The target is a cold-shock protein from Pseudomonas, a member of a family of small proteins built mainly from β-strands. The site is its N-terminal strand, together with a neighboring acidic loop.

Target sequence: MAKITVNTSGNGTVISAYTSGAGGPYPTYSITVKPDDNSGDLSVSTPGDPRLKVGDKVSFTISDGAAGRLLGNVTKI

Starting design, a 92-residue minibinder: QNPNGLPSEVSVIVEPEDEPDGITIVLDARLDKRRTTRTRATYRIEIYKYTRRGGRVRRRRVFEGYIIADNNSASVIRKATRTAVMFYNMYQ

In silico complex, binder last:
Amino acid sequence: MAKITVNTSGNGTVISAYTSGAGGPYPTYSITVKPDDNSGDLSVSTPGDPRLKVGDKVSFTISDGAAGRLLGNVTKI
Amino acid sequence: QNPNGLPSEVSVIVEPEDEPDGITIVLDARLDKRRTTRTRATYRIEIYKYTRRGGRVRRRRVFEGYIIADNNSASVIRKATRTAVMFYNMYQ
């Protein structure tokens, strides 16, 4: 059976943003977006501060493959 | 522009599972806003065949054209995926 990966561009809105380990040496920034196409909310955590807040309009990529749907490249627009 | 949340770009990669050699199909799709309506999404597509043998990779475009789906992301992705899989199976 073949392995299938689907990569899509998308737009959406930040619906959750929080930081774990703030003030320590290794904070983790967690973002959840709601895609405009209502394909399902997606989250990603990064070591770098994305500087996003709830309500921000964003562009992003979705890679859907063996590891499931992965959100990436979240950028304020 | 991106009305109704349609992806501006879709790519579908179909490849052999856990094999170092073989054929990979890559379908690249870009939204054609001029050919897209409220009920119909049109994407310009290119399909590439990659042949990998012993670390050498050869790339060839095997199709250029359009796909048309219902105007929602799920329909677009389903159509693009089915098309890419069809090309993959053709080269097996």

All structures and binding effects here come from a computer model's assessment of the interface, not from measurement.

The binder's first strand runs antiparallel to the target's, with E9, S11, I13 and E15 forming backbone hydrogen bonds to target S9, N7, T5 and K3. Between them, V10, V12 and V14 rest against target T8, V6 and I4. A binder helix adds a second layer: I77 meets target T8, T81 and V85 meet target I4, Y88 covers target A2, and S73 hydrogen bonds to target D37. Each variant is made from the best design so far, called the template. Residues belong to the binder unless marked as the target's.

The first variant combines E9Q and E19Q. E9 pairs with target S9 through the backbone, while E19 sits in a loop without steady target contact. Predicted binding is improved, and this variant becomes the template. The contacts at both positions stay the same. Removing two negative charges may ease the approach to the acidic loop, but neither swap can be credited alone.

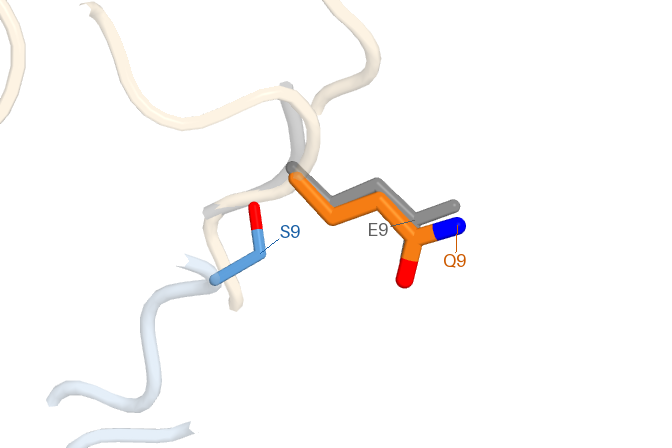
E9Q beside target S9, with the old side chain in gray, the new one in orange and the target in blue. In every panel, a dashed line is a polar contact in that particular model; the text goes by what most predictions agree on, which may be fewer bonds.

S11H changes a mid-strand serine whose backbone pairs with target N7. Predicted affinity is far lower. Histidine keeps the backbone pairing, so the contacts do not explain the loss, though the ring may be hard to fit beside target N7.

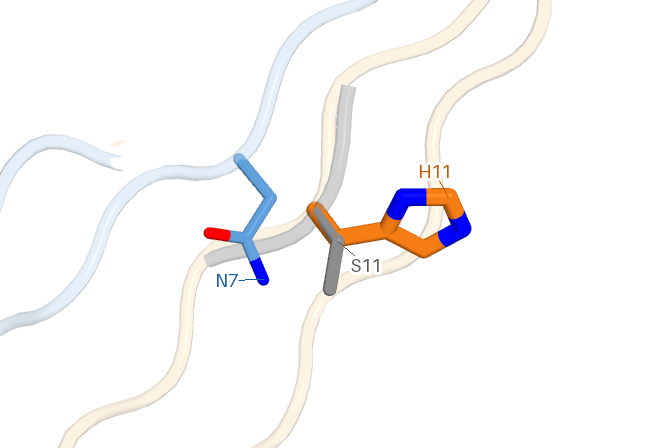
S11H opposite target N7.

G5N adds a side chain in the N-terminal loop, where glycine only grazes target D36 and D37. This variant is predicted to bind worse. Asparagine makes no firmer contact, and S73 stops packing against target D37. Glycine may permit a loop shape that leaves room for the helix to settle.

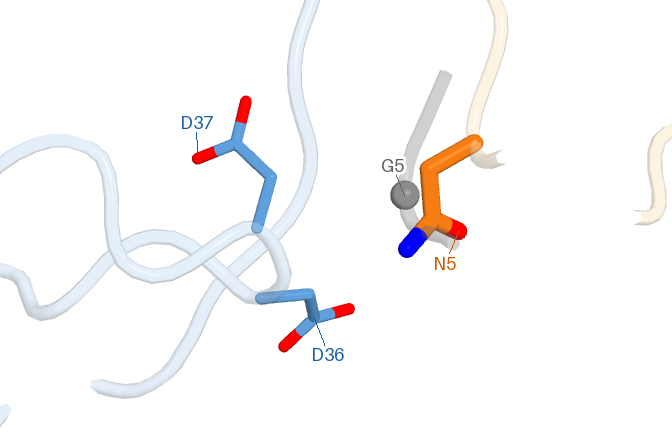
G5N near target D36 and D37.

V10G and P16K both alter the pairing strand, where V10 lies against target T8 and P16 brushes target M1. Predicted binding is reduced. G10 has only glancing contact with target N7 and T8, and K16 remains marginal. S11 gains a hydrogen bond to target N7 and I77 reaches target V6, but S73 loses its packing on target D37. Glycine removes a nonpolar contact and is a poor strand former, a plausible cause that cannot be separated from P16K.

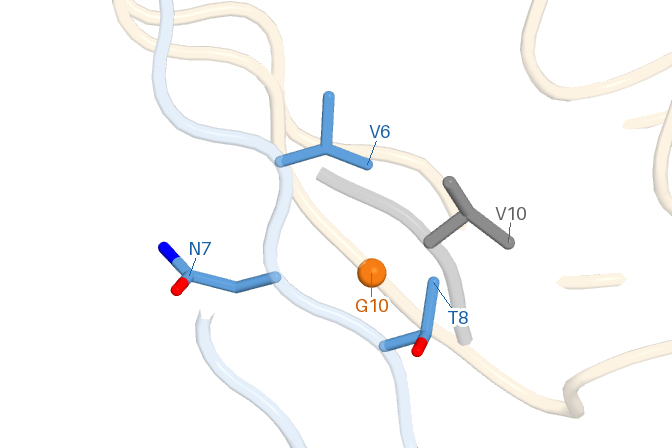
V10G with target V6, N7 and T8.

Next, E17F is paired with Y88M. The loop residue E17 makes a backbone hydrogen bond to target M1, and Y88 covers target A2. Predicted affinity decreases. F17 leans on target M1 and K3 without that bond, M88 has no steady partner, and S73 no longer packs against target D37. The new nonpolar contact apparently fails to repay these losses.

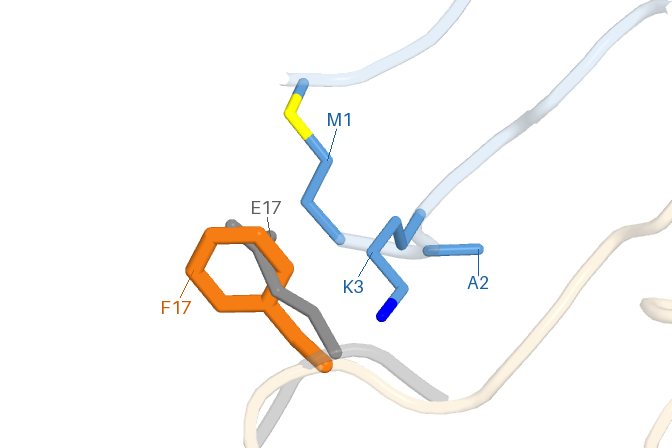
E17F with target M1, A2 and K3.

N4R and N89D introduce opposite charges. N4 lies at the fringe of target D36 and D37, while N89, on the helix, has no lasting target contact. Together they are expected to hurt binding. Arginine forms no salt bridge, D89 finds no partner, and S73 loses both its hydrogen bond and its packing with target D37. A positive charge near an acidic patch does not guarantee an ion pair, and the disturbance at S73 may account for the cost.

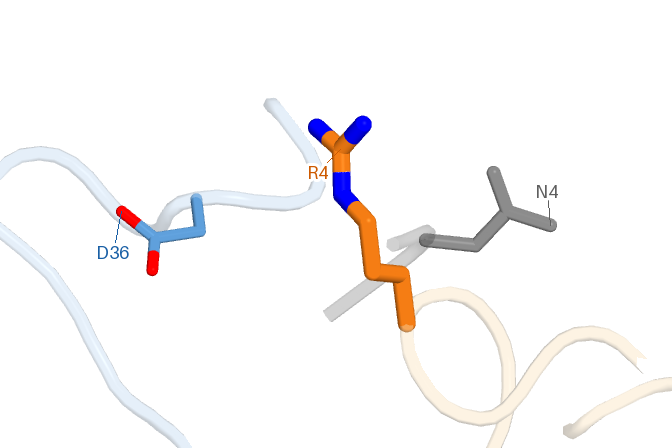
N4R near target D36.

E15Q and V85N change the strand and helix together. E15 forms a salt bridge with target K3, and V85 only skims target I4 in this template. Predicted affinity is lower. Q15 retains the backbone bond and packing but not the salt bridge, and N85 stays at the edge of target I4. I77 gains target V6, while S73 lets go of target D37. The lost charge pair, a polar amide beside isoleucine, or a shifted helix could each contribute.

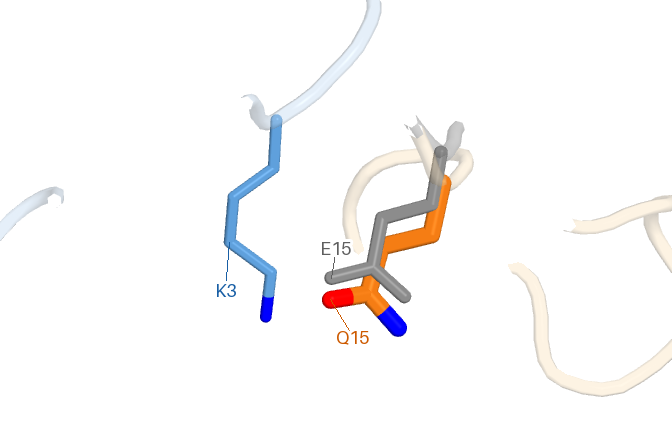
E15Q opposite target K3.

P7N replaces the proline just before the strand, which lightly touches target T8 and S9. Predicted binding is reduced. The new asparagine packs against target T8 and hydrogen bonds to the backbone of target S9, and I77 reaches target V6. However, S8 loses its backbone bond to target S9, and S73 loses target D37. Proline's rigidity probably helps position other residues.

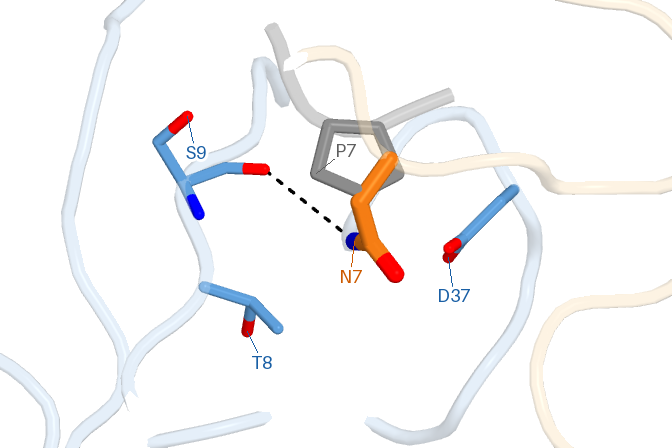
P7N with target T8, S9 and D37.

P7D changes the same proline, this time alongside S73N, at the serine that bonds to and packs against target D37. Predicted affinity decreases sharply. D7 contacts target T8, but N73 has no steady partner, S8 loses its bonds to target S9, and Q9 loses its backbone pairing there. New contacts from S11 to target N7 and I77 to target V6 do not compensate. This end of the interface seems to fray, perhaps aggravated by a negative charge near the acidic loop.

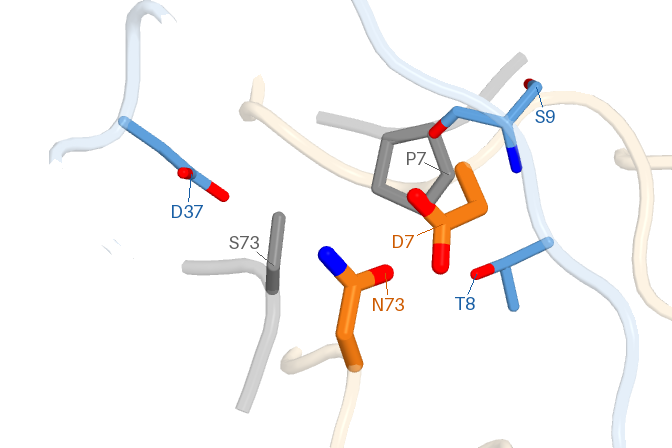
P7D and S73N with target T8, S9 and D37.

At the strand's other end, P16I replaces a proline in faint contact with target M1. The variant is predicted to bind worse. I16 settles against target A2, while E17 trades its backbone bond to target M1 for packing on target K3. This proline, too, may matter mainly by steering the adjoining loop.

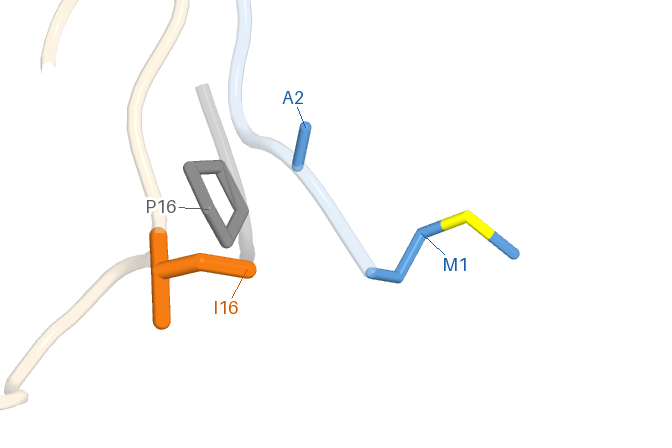
P16I beside target M1 and A2.

S73M and V76I enlarge two helix residues. S73 hydrogen bonds to target D37, whereas V76 has no regular target contact. Predicted affinity is lower. M73 merely grazes target T8 and D37, and I76 adds no contact, although S11 gains a bond to target N7 and I77 meets target V6. Loss of the serine hydroxyl is a likely cause, since methionine cannot donate an equivalent hydrogen bond, but V76I may share responsibility.

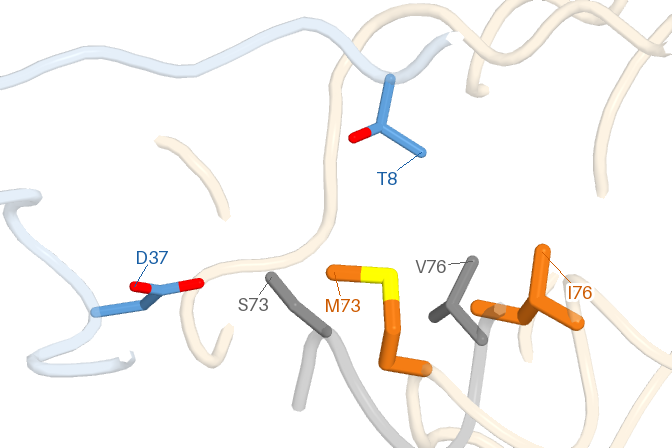
S73M and V76I with target T8 and D37.

Y88Q, on its own, replaces the aromatic ring lying over target A2. The swap is expected to hurt binding. Glutamine scarcely reaches that alanine, and S73 loses its packing on target D37 as I77 gains target V6. A broad ring probably covers the small methyl group better than a flexible chain does, which also fits the variant containing Y88M.

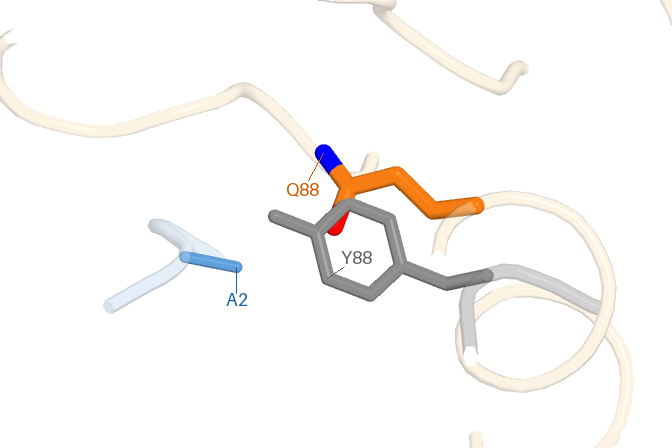
Y88Q beside target A2.

S11L and V14D fall on opposite faces of the strand, where S11 pairs with target N7 and V14 rests on target I4. Predicted binding is greatly reduced. Both contacts persist, but a carboxylate now lies against a nonpolar side chain, likely at a cost in lost hydration. Leucine may also be too bulky at position 11, as histidine seems to be.

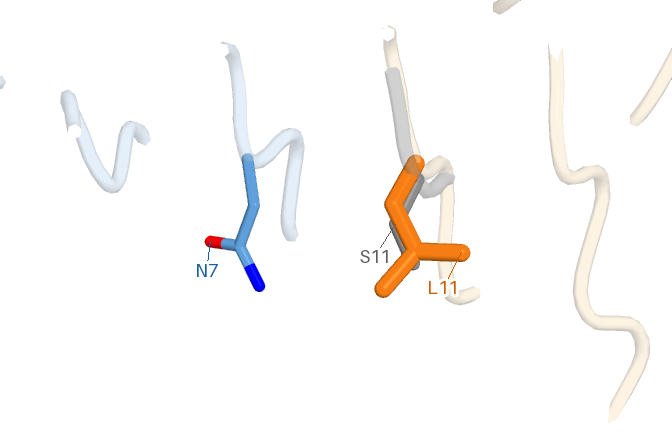
S11L opposite target N7.

Q9F and E17D act at the two ends of the paired segment, where Q9 bonds to target S9 and E17 to target M1 through their backbones. Predicted affinity increases, and both swaps enter the template. F9 keeps its hydrogen bonds and adds packing against target T8 and S9, while D17 rests on target M1 without the backbone bond. The added aromatic surface is a likely source of the gain, though this pair alone cannot establish that.

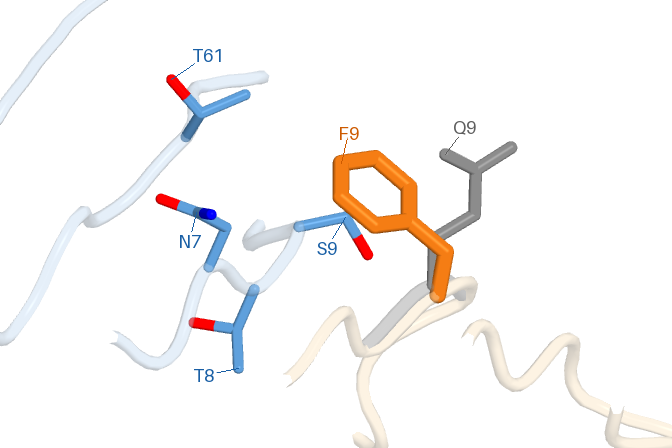
Q9F with target N7, T8, S9 and T61.

D17E and Y88L follow, changing the residues that lie against target M1 and A2, respectively. This variant is predicted to bind worse. E17 recovers the backbone bond to target M1 and T81 packs against target I4, but L88 hardly touches target A2. Leucine's hydrophobicity seems insufficient without the reach of the ring.

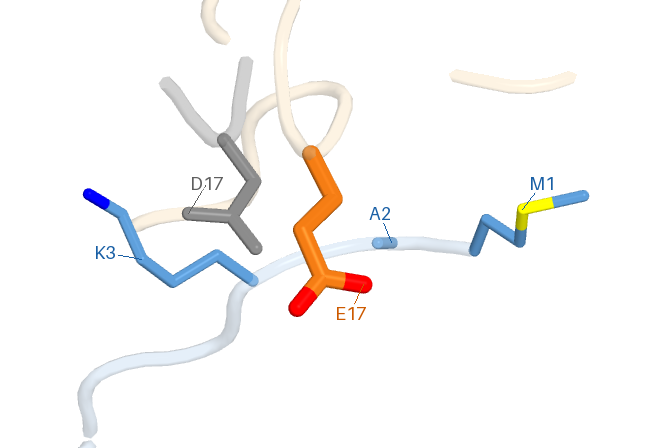
D17E with target M1, A2 and K3.

E15V puts a β-branched residue in place of the glutamate that forms a salt bridge with target K3. Predicted binding is essentially unchanged, and the template stays. Valine keeps the backbone bond and packing with that lysine, and T81 gains contact with target I4. The salt bridge thus appears replaceable, perhaps because valine favors a strand. The earlier loss with E15Q and V85N may therefore involve more than charge.

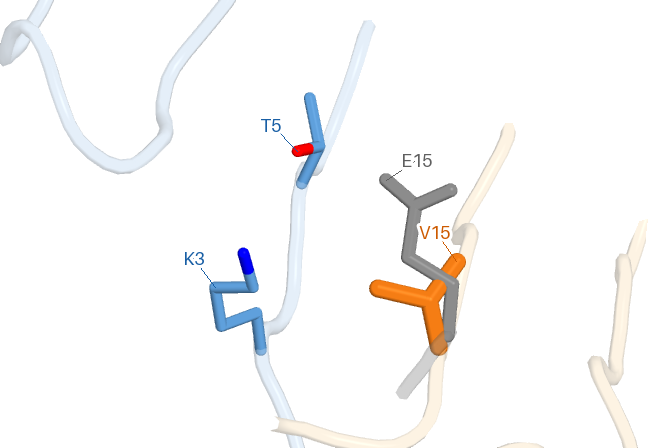
E15V with target K3 and T5.

D17E is now made alone, at the aspartate resting on target M1. Predicted affinity is about the same, so D17 is retained. E17 both touches target M1 and bonds to its backbone. Since either acid serves, Q9F probably supplies the gain seen with E17D, and Y88L probably causes the loss in its own pair.

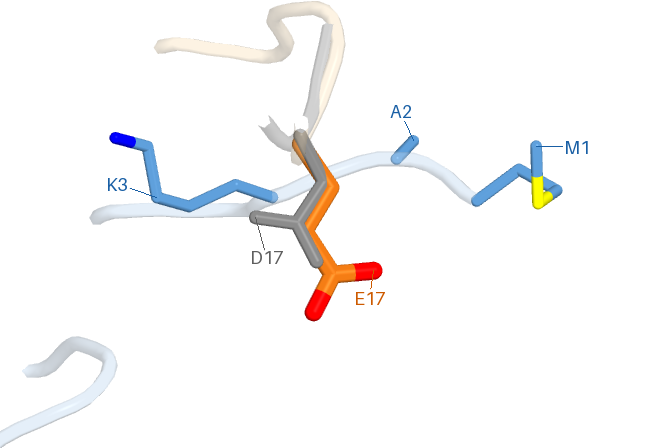
D17E beside target M1, A2 and K3.

I13T changes a strand residue whose backbone pairs with target T5. Predicted binding is improved, and the swap is kept. Threonine makes the same backbone contact, so no new interaction explains the gain. It preserves β-branching while offering a more polar surface, which may better suit target T5 and N7.

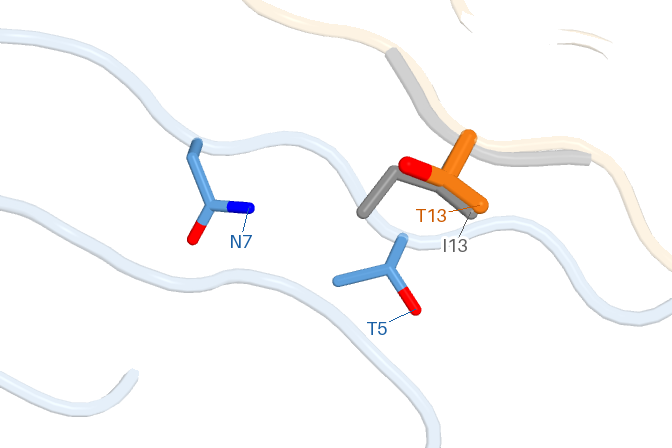
I13T with target T5 and N7.

This variant is the best overall. It differs from the starting design by E9F, I13T, E17D and E19Q, and is predicted to bind far better, with a confidently modelled interface.

Final sequence: QNPNGLPSFVSVTVEPDDQPDGITIVLDARLDKRRTTRTRATYRIEIYKYTRRGGRVRRRRVFEGYIIADNNSASVIRKATRTAVMFYNMYQ

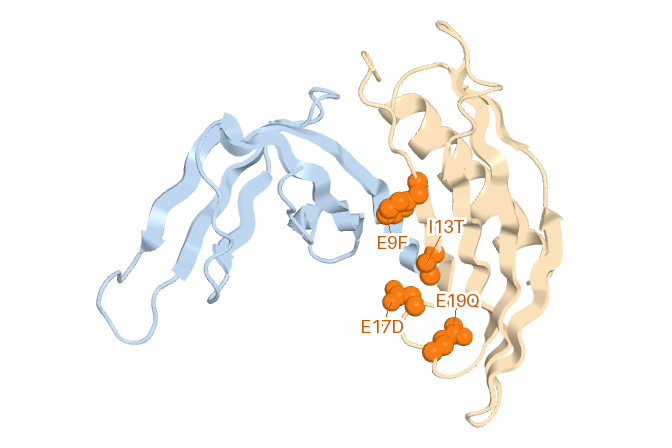
The final complex, with the target in pale blue, the binder in pale orange and the side chains that differ from the start as orange spheres.

For this target, the predictions favor a binder strand that pairs through positions 9, 11, 13 and 15 with target S9, N7, T5 and K3. They favor an aromatic ring at 9, a small serine at 11 and threonine at 13, while 15 accepts glutamate or valine and 17 accepts either acid. On the strand's other face, valines at 10, 12 and 14 supply nonpolar packing against target T8, V6 and I4. The helix does best with serine at 73 for target D37 and tyrosine at 88 over target A2, and the flanking backbone with G5, P7 and P16. The predictions argue against bulk at 11 and against losing the ring at 88. Less directly, through paired swaps, they also disfavor glycine at 10, charge at 14 and larger residues at 73. An added contact is not expected to help when it costs the hydrogen bonds that secure the ends of the interface.